The target is a response regulator transcription factor from Ferruginibacter, possibly a single domain of it.

Target sequence (residues written without a prefix): MTTILIVDDEPDLLRMVSIALSLENFETLTAATKNQAVAILHHAIPDLIILDVNLSGHDGRDFCKELKSNTAFKHIPVLLYSADQQKLADFELCNADAVLAKPFDIWQLTATVKRLAIKVRLT

Starting antibody Fv (heavy chain H: and light chain L:, each numbered sequentially): VH: EVQLVESGGGLVQPGGSLRLSCAASGFTFSFYTMTWVRQAPGKGLEWVSYIFPLGLRTYYADSVKGRFTISRDNSKNTLYLQMNSLRAEDTAVYYCARNPPFVVFNILEVWGQGTLVTVSS VL: DIQMTQSPSSLSASVGDRVTITCQASQDIDEFLNWYQQKPGKAPKLLIYDANRLQTGVPSRFSGSGSGTDFTFTISSLQPEDIATYYCQQSLLDISTFGQGTKVEIK

Predicted starting complex, target first:
Amino acid sequence: MTTILIVDDEPDLLRMVSIALSLENFETLTAATKNQAVAILHHAIPDLIILDVNLSGHDGRDFCKELKSNTAFKHIPVLLYSADQQKLADFELCNADAVLAKPFDIWQLTATVKRLAIKVRLT
Amino acid sequence: EVQLVESGGGLVQPGGSLRLSCAASGFTFSFYTMTWVRQAPGKGLEWVSYIFPLGLRTYYADSVKGRFTISRDNSKNTLYLQMNSLRAEDTAVYYCARNPPFVVFNILEVWGQGTLVTVSS
Amino acid sequence: DIQMTQSPSSLSASVGDRVTITCQASQDIDEFLNWYQQKPGKAPKLLIYDANRLQTGVPSRFSGSGSGTDFTFTISSLQPEDIATYYCQQSLLDISTFGQGTKVEIK
């Protein structure tokens, strides 16, 4: 069972994404803050992290950079999403594996997650 | 309108070098992954290489790895392919193509017209 | 490396015929397969992405289906302007691969 950690401070979007991924047979873990995400990572290693760039006063790109520089987590694919195209354009600087611009159709998100999860299994 | 225009093709001897350019216009170049695809005369399409929007990640087909270098200059809206140690089997029309914005998947939405590279004695 | 095999390598059909091309991947690529059209002397053009999604501006007579390893491309009613070579392409991996192509001609 592939486990996805979703980090997003908007409750309705977090719920919708979690439901959509569960319907695609992913197990989901949810965090509303960076601190909640860090607490989860002390006890569970997800197969993929979905990360909102705007996290209540934190930048998800900085958090992605932290994850990618930690030997325990750097192999985990990170999907960033944001309404700000300029913040998405520099995703390589934090080593994110994919990005999605808001607003997105839910099928775009689930297809991107499936593609990233399959690529990891094949490598 | 979105345009991709390749240039720099020509005749070169085996072991030689050549640099291809692809001039991009009509879109925000720095938002897009860019791809090179080649087609030998009378043959099918062969994916060659792609490069992420800032140029920090690059990928190559095994047939060209170590000999070809993909690069980009976002200030000039230009994609490059530096081809070294050329072989007869590198003879092809080389196309540049644009992937979707912000998504780094191999979906090639827009194509240039191609530039012919001939590697022959 | 994921190898892509198309069938047939060529076909001839009459205007109005239903045309079917298949593509097989050497391993499971889920839905991540695209179809391109290349008319003689022209650059390729994307028709279908992610197995069954029609690219903007592409006529509805073109369609695709399949998942896993076996994929089908269909032209529901062949038109004279559909004379071309058609290519499948796996788009799952960073290093992508094309099928060998299927040449479609009018009888």
């Amino acid at each position: 069972m592939t486990t996805i950690l979703i980090v997003d401070d908007e409750p309705d979007l977090l719920r919708m994404v979690s439901i959509a991924l569960s319907l695609e047979n992913f197990e989901t873990l949810t965090a509303a803050t960076k601190n909640q995400a860090v607490a989860i990572l002390h006890h569970a290693i997800p197969d993929l992290i979905i990360l909102d760039v705007n996290l209540s006063g934190h930048d998800g790109r900085d958090f992605c950079k932290e994850l990618k520089s930690n030997t325990a987590f750097k192999h985990i694919p990170v999907l960033l999403y944001s309404a700000d195209q300029q913040k998405l354009a520099d995703f390589e600087l934090c080593n994110a594996d994919a990005v999605l611009a808001k607003p997105f159709d839910i099928w775009q998100l689930t297809a991107t997650v499936k593609r990233l999860a399959i690529k990891v299994r094949l490598t | 309108e979105v345009q991709l225009v390749e240039s720099g093709g020509g005749l070169v001897q085996p072991g030689g070098s050549l640099r291809l350019s692809c001039a991009a216009s009509g879109f925000t170049f720095s938002f897009y992954t860019m791809t090179w695809v080649r087609q030998a005369p009378g043959k099918g399409l062969e994916w060659v290489s792609y490069i992420f929007p800032l140029g920090l990640r690059t990928y190559y087909a095994d047939s060209v790895k170590g000999r070809f270098t993909i690069s980009r200059d976002n200030s000039k809206n230009t994609l490059y392919l530096q081809m070294n140690s050329l072989r007869a089997e590198d003879t092809a029309v080389y196309y540049c193509a644009r992937n979707p914005p912000f998504v780094v998947f191999n979906i090639l939405e827009v194509w240039g017209q191609g530039t012919l590279v001939t590697v022959s004695s | 490396d994921i190898q892509m095999t198309q069938s047939p390598s060529s076909l001839s059909a009459s205007v109005g015929d239903r045309v079917t091309i298949t593509c097989q991947a050497s391993q499971d690529i889920d839905e991540f397969l695209n179809w391109y059209q290349q008319k003689p002397g022209k650059a390729p053009k994307l028709l279908i992405y992610d197995a069954n999604r029609l690219q903007t501006g592409v006529p509805s007579r073109f369609s695709g289906s399949g998942s896993g390893t076996d994929f089908t491309f269909t032209i529901s009613s062949l038109q004279p302007e559909d004379i071309a070579t058609y290519y499948c392409q796996q788009s799952l991996l960073d290093i992508s691969t094309f099928g060998q192509g299927t040449k479609v001609e009018i009888k």

Every structure here, and every gain, loss or tie, comes from computation rather than measurement.

Problem 1. The first trial combines H:R57T in CDR-H2 with L:E31F in CDR-L1. How does it compare with the starting design?

Solution. The variant is expected to be a stronger binder and becomes the incumbent. H:Arg57 donates a hydrogen bond to the backbone of the target's Ala96, whereas the shorter H:Thr57 hydrogen-bonds to Glu92, partly through backbone. L:Phe31 gives up the glutamate's salt bridge with Lys114 but lays its ring against Trp107, Ala111 and Lys114, a surface with plenty of nonpolar area. Elsewhere, L:Asp50 gains a hydrogen bond to Trp107 and H:Gly55 loses its backbone bond to Glu92. Either replacement could be responsible for the gain, and both are carried forward.

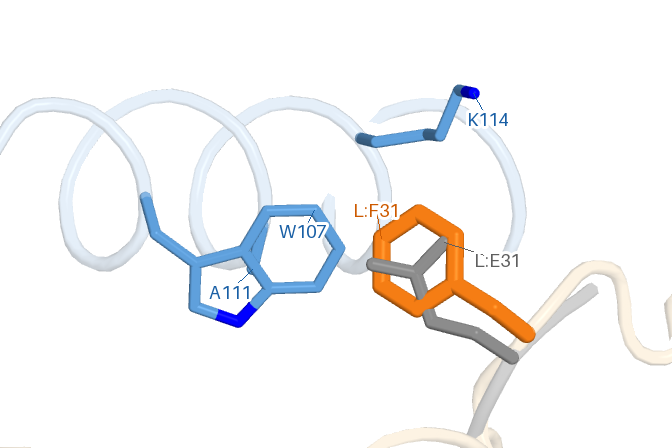
L:E31F, with the old side chain in gray, the new one in orange and the target's Trp107, Ala111 and Lys114 in blue. Dashes in these pictures mark polar contacts in a single prediction; the description keeps to bonds found in a majority of the models.

Problem 2. What happens when L:F32R in CDR-L1 is paired with L:N52S in CDR-L2?

Solution. The modelled interface deteriorates sharply, and the antibody can no longer be placed reliably on the target. In the incumbent, L:Phe32 rests on Ala111, Lys114 and Arg115, while L:Asn52 makes no consistent contact. Putting a positive charge beside two basic residues is the likelier cause, although this trial alone cannot separate the replacements.

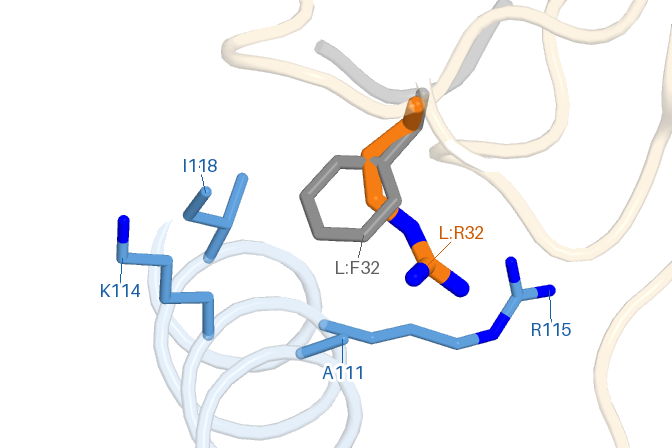
L:F32R beside the target's Ala111, Lys114, Arg115 and Ile118.

Problem 3. L:D50R reverses a charge in CDR-L2. What is the predicted effect?

Solution. Predicted binding is weaker, so the incumbent stays. L:Asp50 forms a salt bridge with Arg115 and both touches and hydrogen-bonds to Trp107. Arginine lies against Trp107 and Ala111 but makes neither polar interaction. L:Phe31 also loses Trp107, while H:Leu56 picks up Leu93. The result suggests that an acidic partner for Arg115 is worth more here than extra packing.

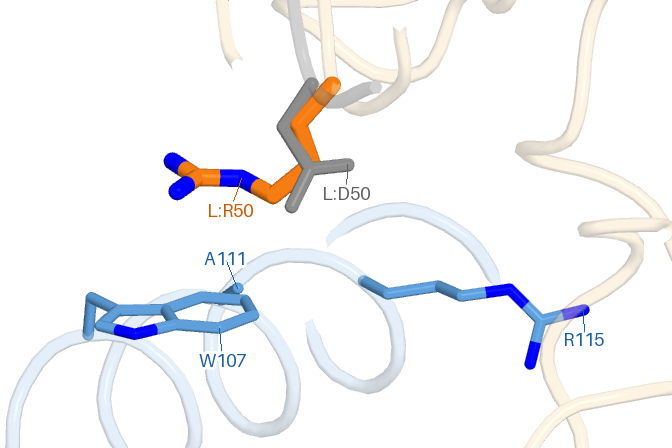
L:D50R with the target's Trp107, Ala111 and Arg115.

Problem 4. This trial restores the original CDR-H2 arginine with H:T57R and adds L:F32R. How does it fare?

Solution. It underperforms badly in silico and yields no dependable binding arrangement. The replacements remove the threonine that bonds to Glu92 and the ring that covers Ala111, Lys114 and Arg115. The starting design has a defined interface with H:Arg57 in place, so suspicion falls mainly on L:Arg32.

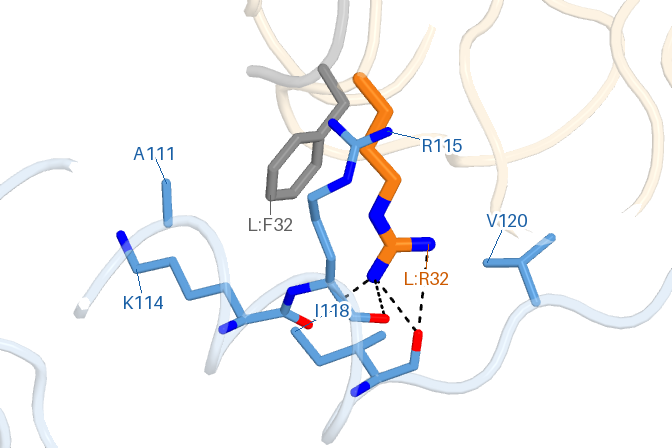
L:F32R among the target's Ala111, Lys114, Arg115, Ile118 and Val120.

Problem 5. What does L:F32R do by itself?

Solution. It is predicted to be strongly deleterious, again leaving the complex without a trustworthy model. This replacement is therefore enough to account for the losses in trials 2 and 4, which reveal little about its companions. A phenylalanine ring can lie along the hydrocarbon portions of Lys114 and Arg115 and may attract their charges through its face. Arginine would probably be repelled instead.

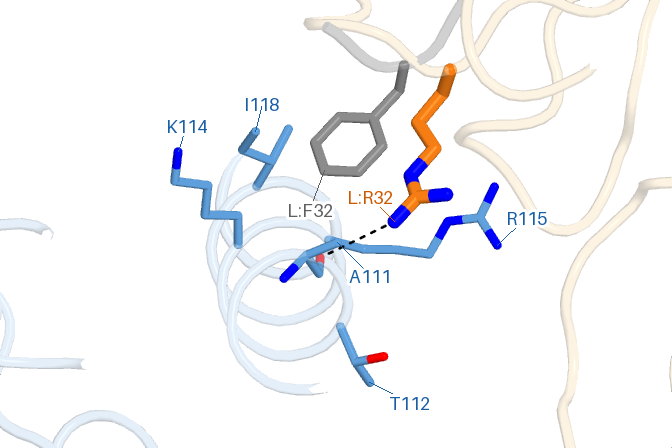
L:F32R near the target's Ala111, Thr112, Lys114, Arg115 and Ile118.

Problem 6. L:F31M exchanges a CDR-L1 ring for a flexible nonpolar chain. Does it matter?

Solution. The replacement is predicted to be neutral and is not adopted. Methionine keeps the contacts with Trp107 and Ala111 but drops Lys114, and L:Ser91 gains a hydrogen bond to Arg115. Position L:31 apparently does not require an aromatic ring.

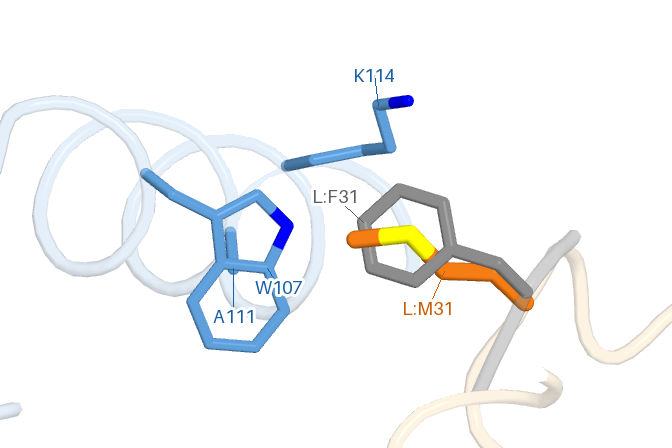
L:F31M next to the target's Trp107, Ala111 and Lys114.

Problem 7. How does the design respond to H:L54Y in CDR-H2?

Solution. Predicted binding is essentially unchanged, and the incumbent keeps its leucine. H:Leu54 touches Asp90, Glu92 and Leu93 and makes a backbone hydrogen bond with Glu92. Tyrosine preserves all of this except the Asp90 contact. There seems to be room for a larger side chain, but its hydroxyl finds no partner.

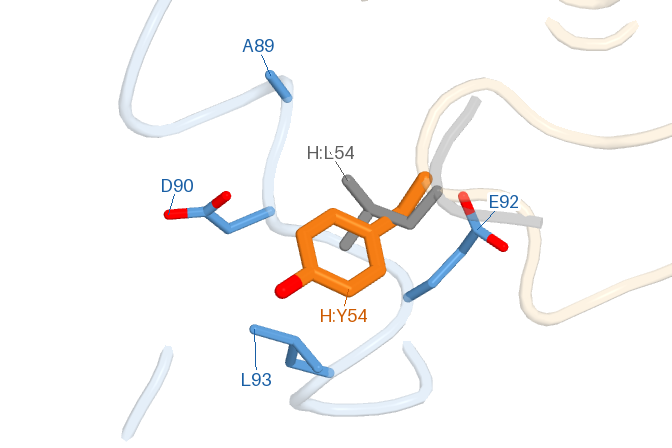
H:L54Y with the target's Ala89, Asp90, Glu92 and Leu93.

Problem 8. L:F32W enlarges a ring in CDR-L1, and L:L92I shifts a side-chain branch in CDR-L3. What do they do together?

Solution. This variant is expected to be a much weaker binder. Tryptophan retains Ala111 and Arg115 but loses Lys114. L:Leu92 lies against Arg115, Ile118 and Leu122, whereas isoleucine no longer reaches Arg115. L:Asp50 also lets go of Trp107. Both replacements remain hydrophobic, which suggests that shape matters in this area, though the loss cannot be assigned to either one.

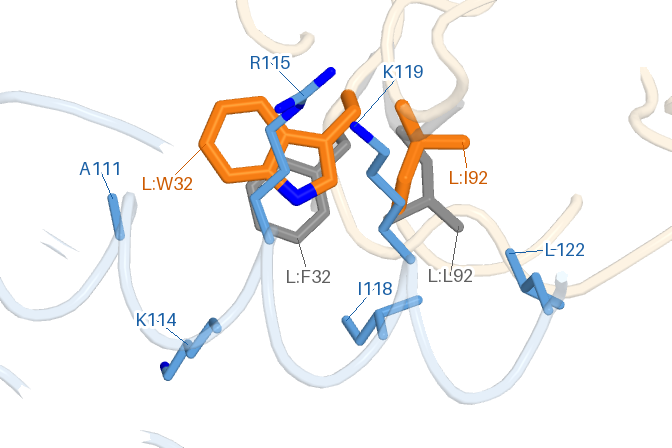
L:F32W and L:L92I along the target's Ala111, Lys114, Arg115, Ile118, Lys119 and Leu122.

Problem 9. H:L56N puts a polar side chain of similar size into CDR-H2. What follows?

Solution. The modelled interface deteriorates, and the leucine is retained. Both residues touch Glu92 and form a backbone hydrogen bond with it, so the contacts do not explain the difference. One possibility is that the amide is costlier to strip of water and gains no new bond in return.

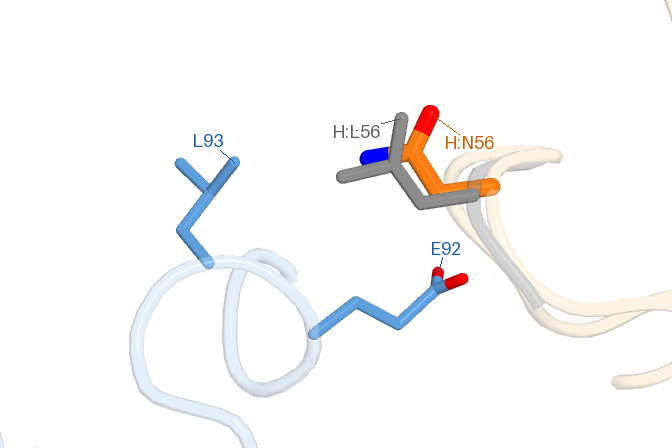
H:L56N beside the target's Glu92 and Leu93.

Problem 10. What is the effect of combining H:F105Y in CDR-H3 with L:F32D in CDR-L1?

Solution. Predicted binding is far weaker. H:Tyr105 gains a hydrogen bond to Arg115 but loses the phenylalanine's contact with Thr112. L:Asp32 forms a salt bridge with Arg115 but leaves Ala111 and Lys114. In addition, L:Asp50 parts from Trp107, and L:Ser91 loses its backbone bond to Arg115. Neither replacement is tested alone, but the new polar interactions do not appear to repay what is lost around them.

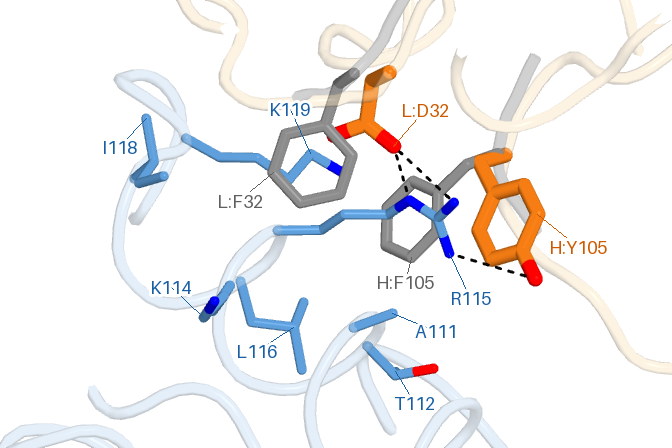
H:F105Y and L:F32D with the target's Ala111, Thr112, Lys114, Arg115, Leu116, Ile118 and Lys119.

Problem 11. L:L92F introduces an aromatic ring in CDR-L3. How does it compare with the incumbent?

Solution. It underperforms in silico by a wide margin. Phenylalanine still meets Ile118 and Leu122, but the leucine's packing against Arg115 gives way to a backbone hydrogen bond, and L:Asp30 loses Ile118. These modest changes hardly explain so large a drop. The rigid ring may fit this stretch of helix less well than leucine does.

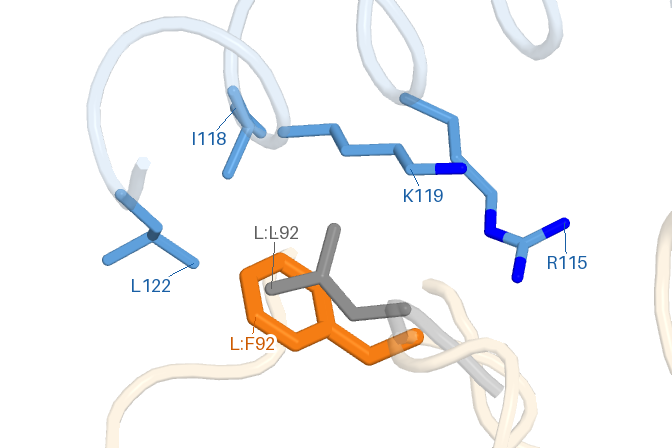
L:L92F with the target's Arg115, Ile118, Lys119 and Leu122.

Problem 12. What happens when H:G55R adds a long, basic side chain to CDR-H2?

Solution. The replacement is predicted to be severely deleterious, and no reliable complex emerges. H:Gly55 only grazes Glu92, but it sits among the residues that hydrogen-bond to that glutamate. Glycine may permit a backbone turn that arginine resists, or there may be no room for a side chain. Without a credible structure, both explanations remain conjecture.

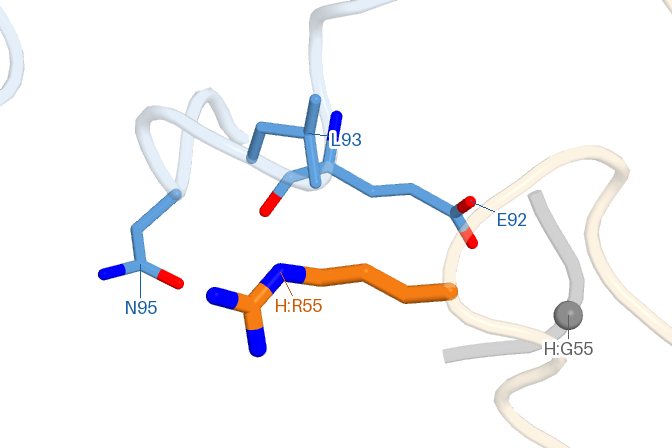
H:G55R near the target's Glu92, Leu93 and Asn95.

Problem 13. L:F31R places a positive charge in CDR-L1. What is the outcome?

Solution. The variant outperforms the incumbent in silico and takes its place. The ring's contacts with Trp107, Ala111 and Lys114 disappear, and L:Arg31 reaches a new partner, forming a salt bridge with Glu24. Trp107 loses L:Asp50 but gains the framework residue L:Tyr49, and L:Ser91 adds a hydrogen bond to Arg115. The arginine does lie near the like-charged Lys114, a cost that these gains apparently outweigh. Access to an acidic partner may be why arginine suits L:31 but not neighbouring L:32.

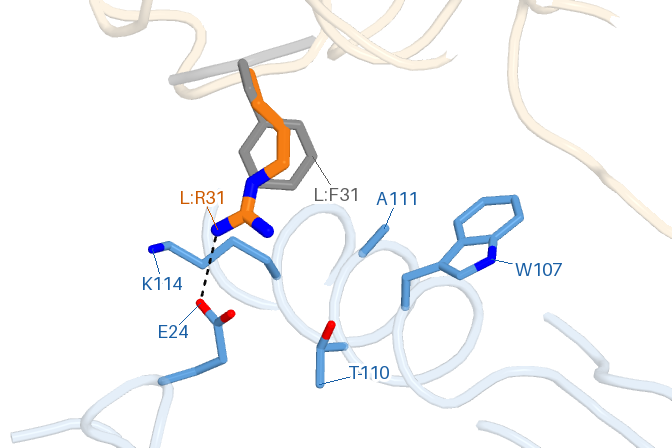
L:F31R with the target's Glu24, Trp107, Thr110, Ala111 and Lys114.

Problem 14. L:R53F in CDR-L2 and L:S91Y in CDR-L3 each introduce a ring. How does the pair perform?

Solution. The modelled interface deteriorates greatly, and the incumbent stands. L:Phe53 touches Trp107 just as arginine does. L:Tyr91 keeps the backbone bond to Arg115 but trades the serine's side-chain hydrogen bond for packing. The surroundings rearrange: H:Val104 and L:Leu92 gain backbone bonds to Arg115, H:Phe105 shifts from Leu116 to Ala111, L:Asp30 loses Ile118, and the salt bridge between L:Asp50 and Arg115 breaks. Crowding by the tyrosine is a plausible cause, but the two replacements are not separated.

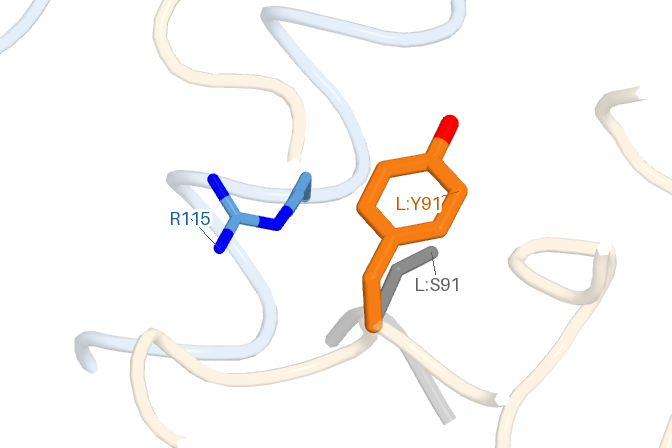
L:S91Y beside the target's Arg115.

The best design overall comes from trial 13. It differs from the start by H:R57T and L:E31R, has a confidently modelled interface and is expected to be a much stronger binder.

Final sequence: VH: EVQLVESGGGLVQPGGSLRLSCAASGFTFSFYTMTWVRQAPGKGLEWVSYIFPLGLTTYYADSVKGRFTISRDNSKNTLYLQMNSLRAEDTAVYYCARNPPFVVFNILEVWGQGTLVTVSS VL: DIQMTQSPSSLSASVGDRVTITCQASQDIDRFLNWYQQKPGKAPKLLIYDANRLQTGVPSRFSGSGSGTDFTFTISSLQPEDIATYYCQQSLLDISTFGQGTKVEIK

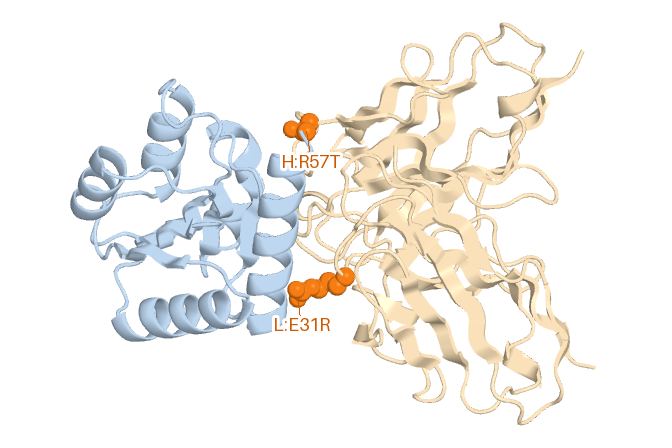
The whole final complex, with the target in pale blue, the binder in pale orange and the side chains that differ from the start as orange spheres.

The predictions favor a binder that holds two patches of this target. On the patch from Gln85 to Val99, H:Phe31, H:Phe52, H:Pro53, H:Phe102 and H:Val104 provide nonpolar cover, although none of these is varied. CDR-H2 surrounds Glu92 with hydrogen bonds, including those from H:Thr57. This loop is predicted to do best with glycine at H:55 and leucine at H:56, while H:54 accepts leucine or tyrosine.

On the helix running from Trp107 to Leu122, the favored arrangement centres on Arg115, with phenylalanine at L:32, aspartate at L:50 and leucine at L:92. Serine at L:91 and phenylalanine at H:105 complete it, though their replacements are seen only in pairs. At the edge, L:Asp30 and L:Asp94 pair with Lys114 and Lys119, and L:31 is best filled by an arginine that reaches Glu24. The predictions argue against arginine at L:32, L:50 or H:55, against asparagine at H:56, and against extra bulk around Arg115, even when it brings new contacts.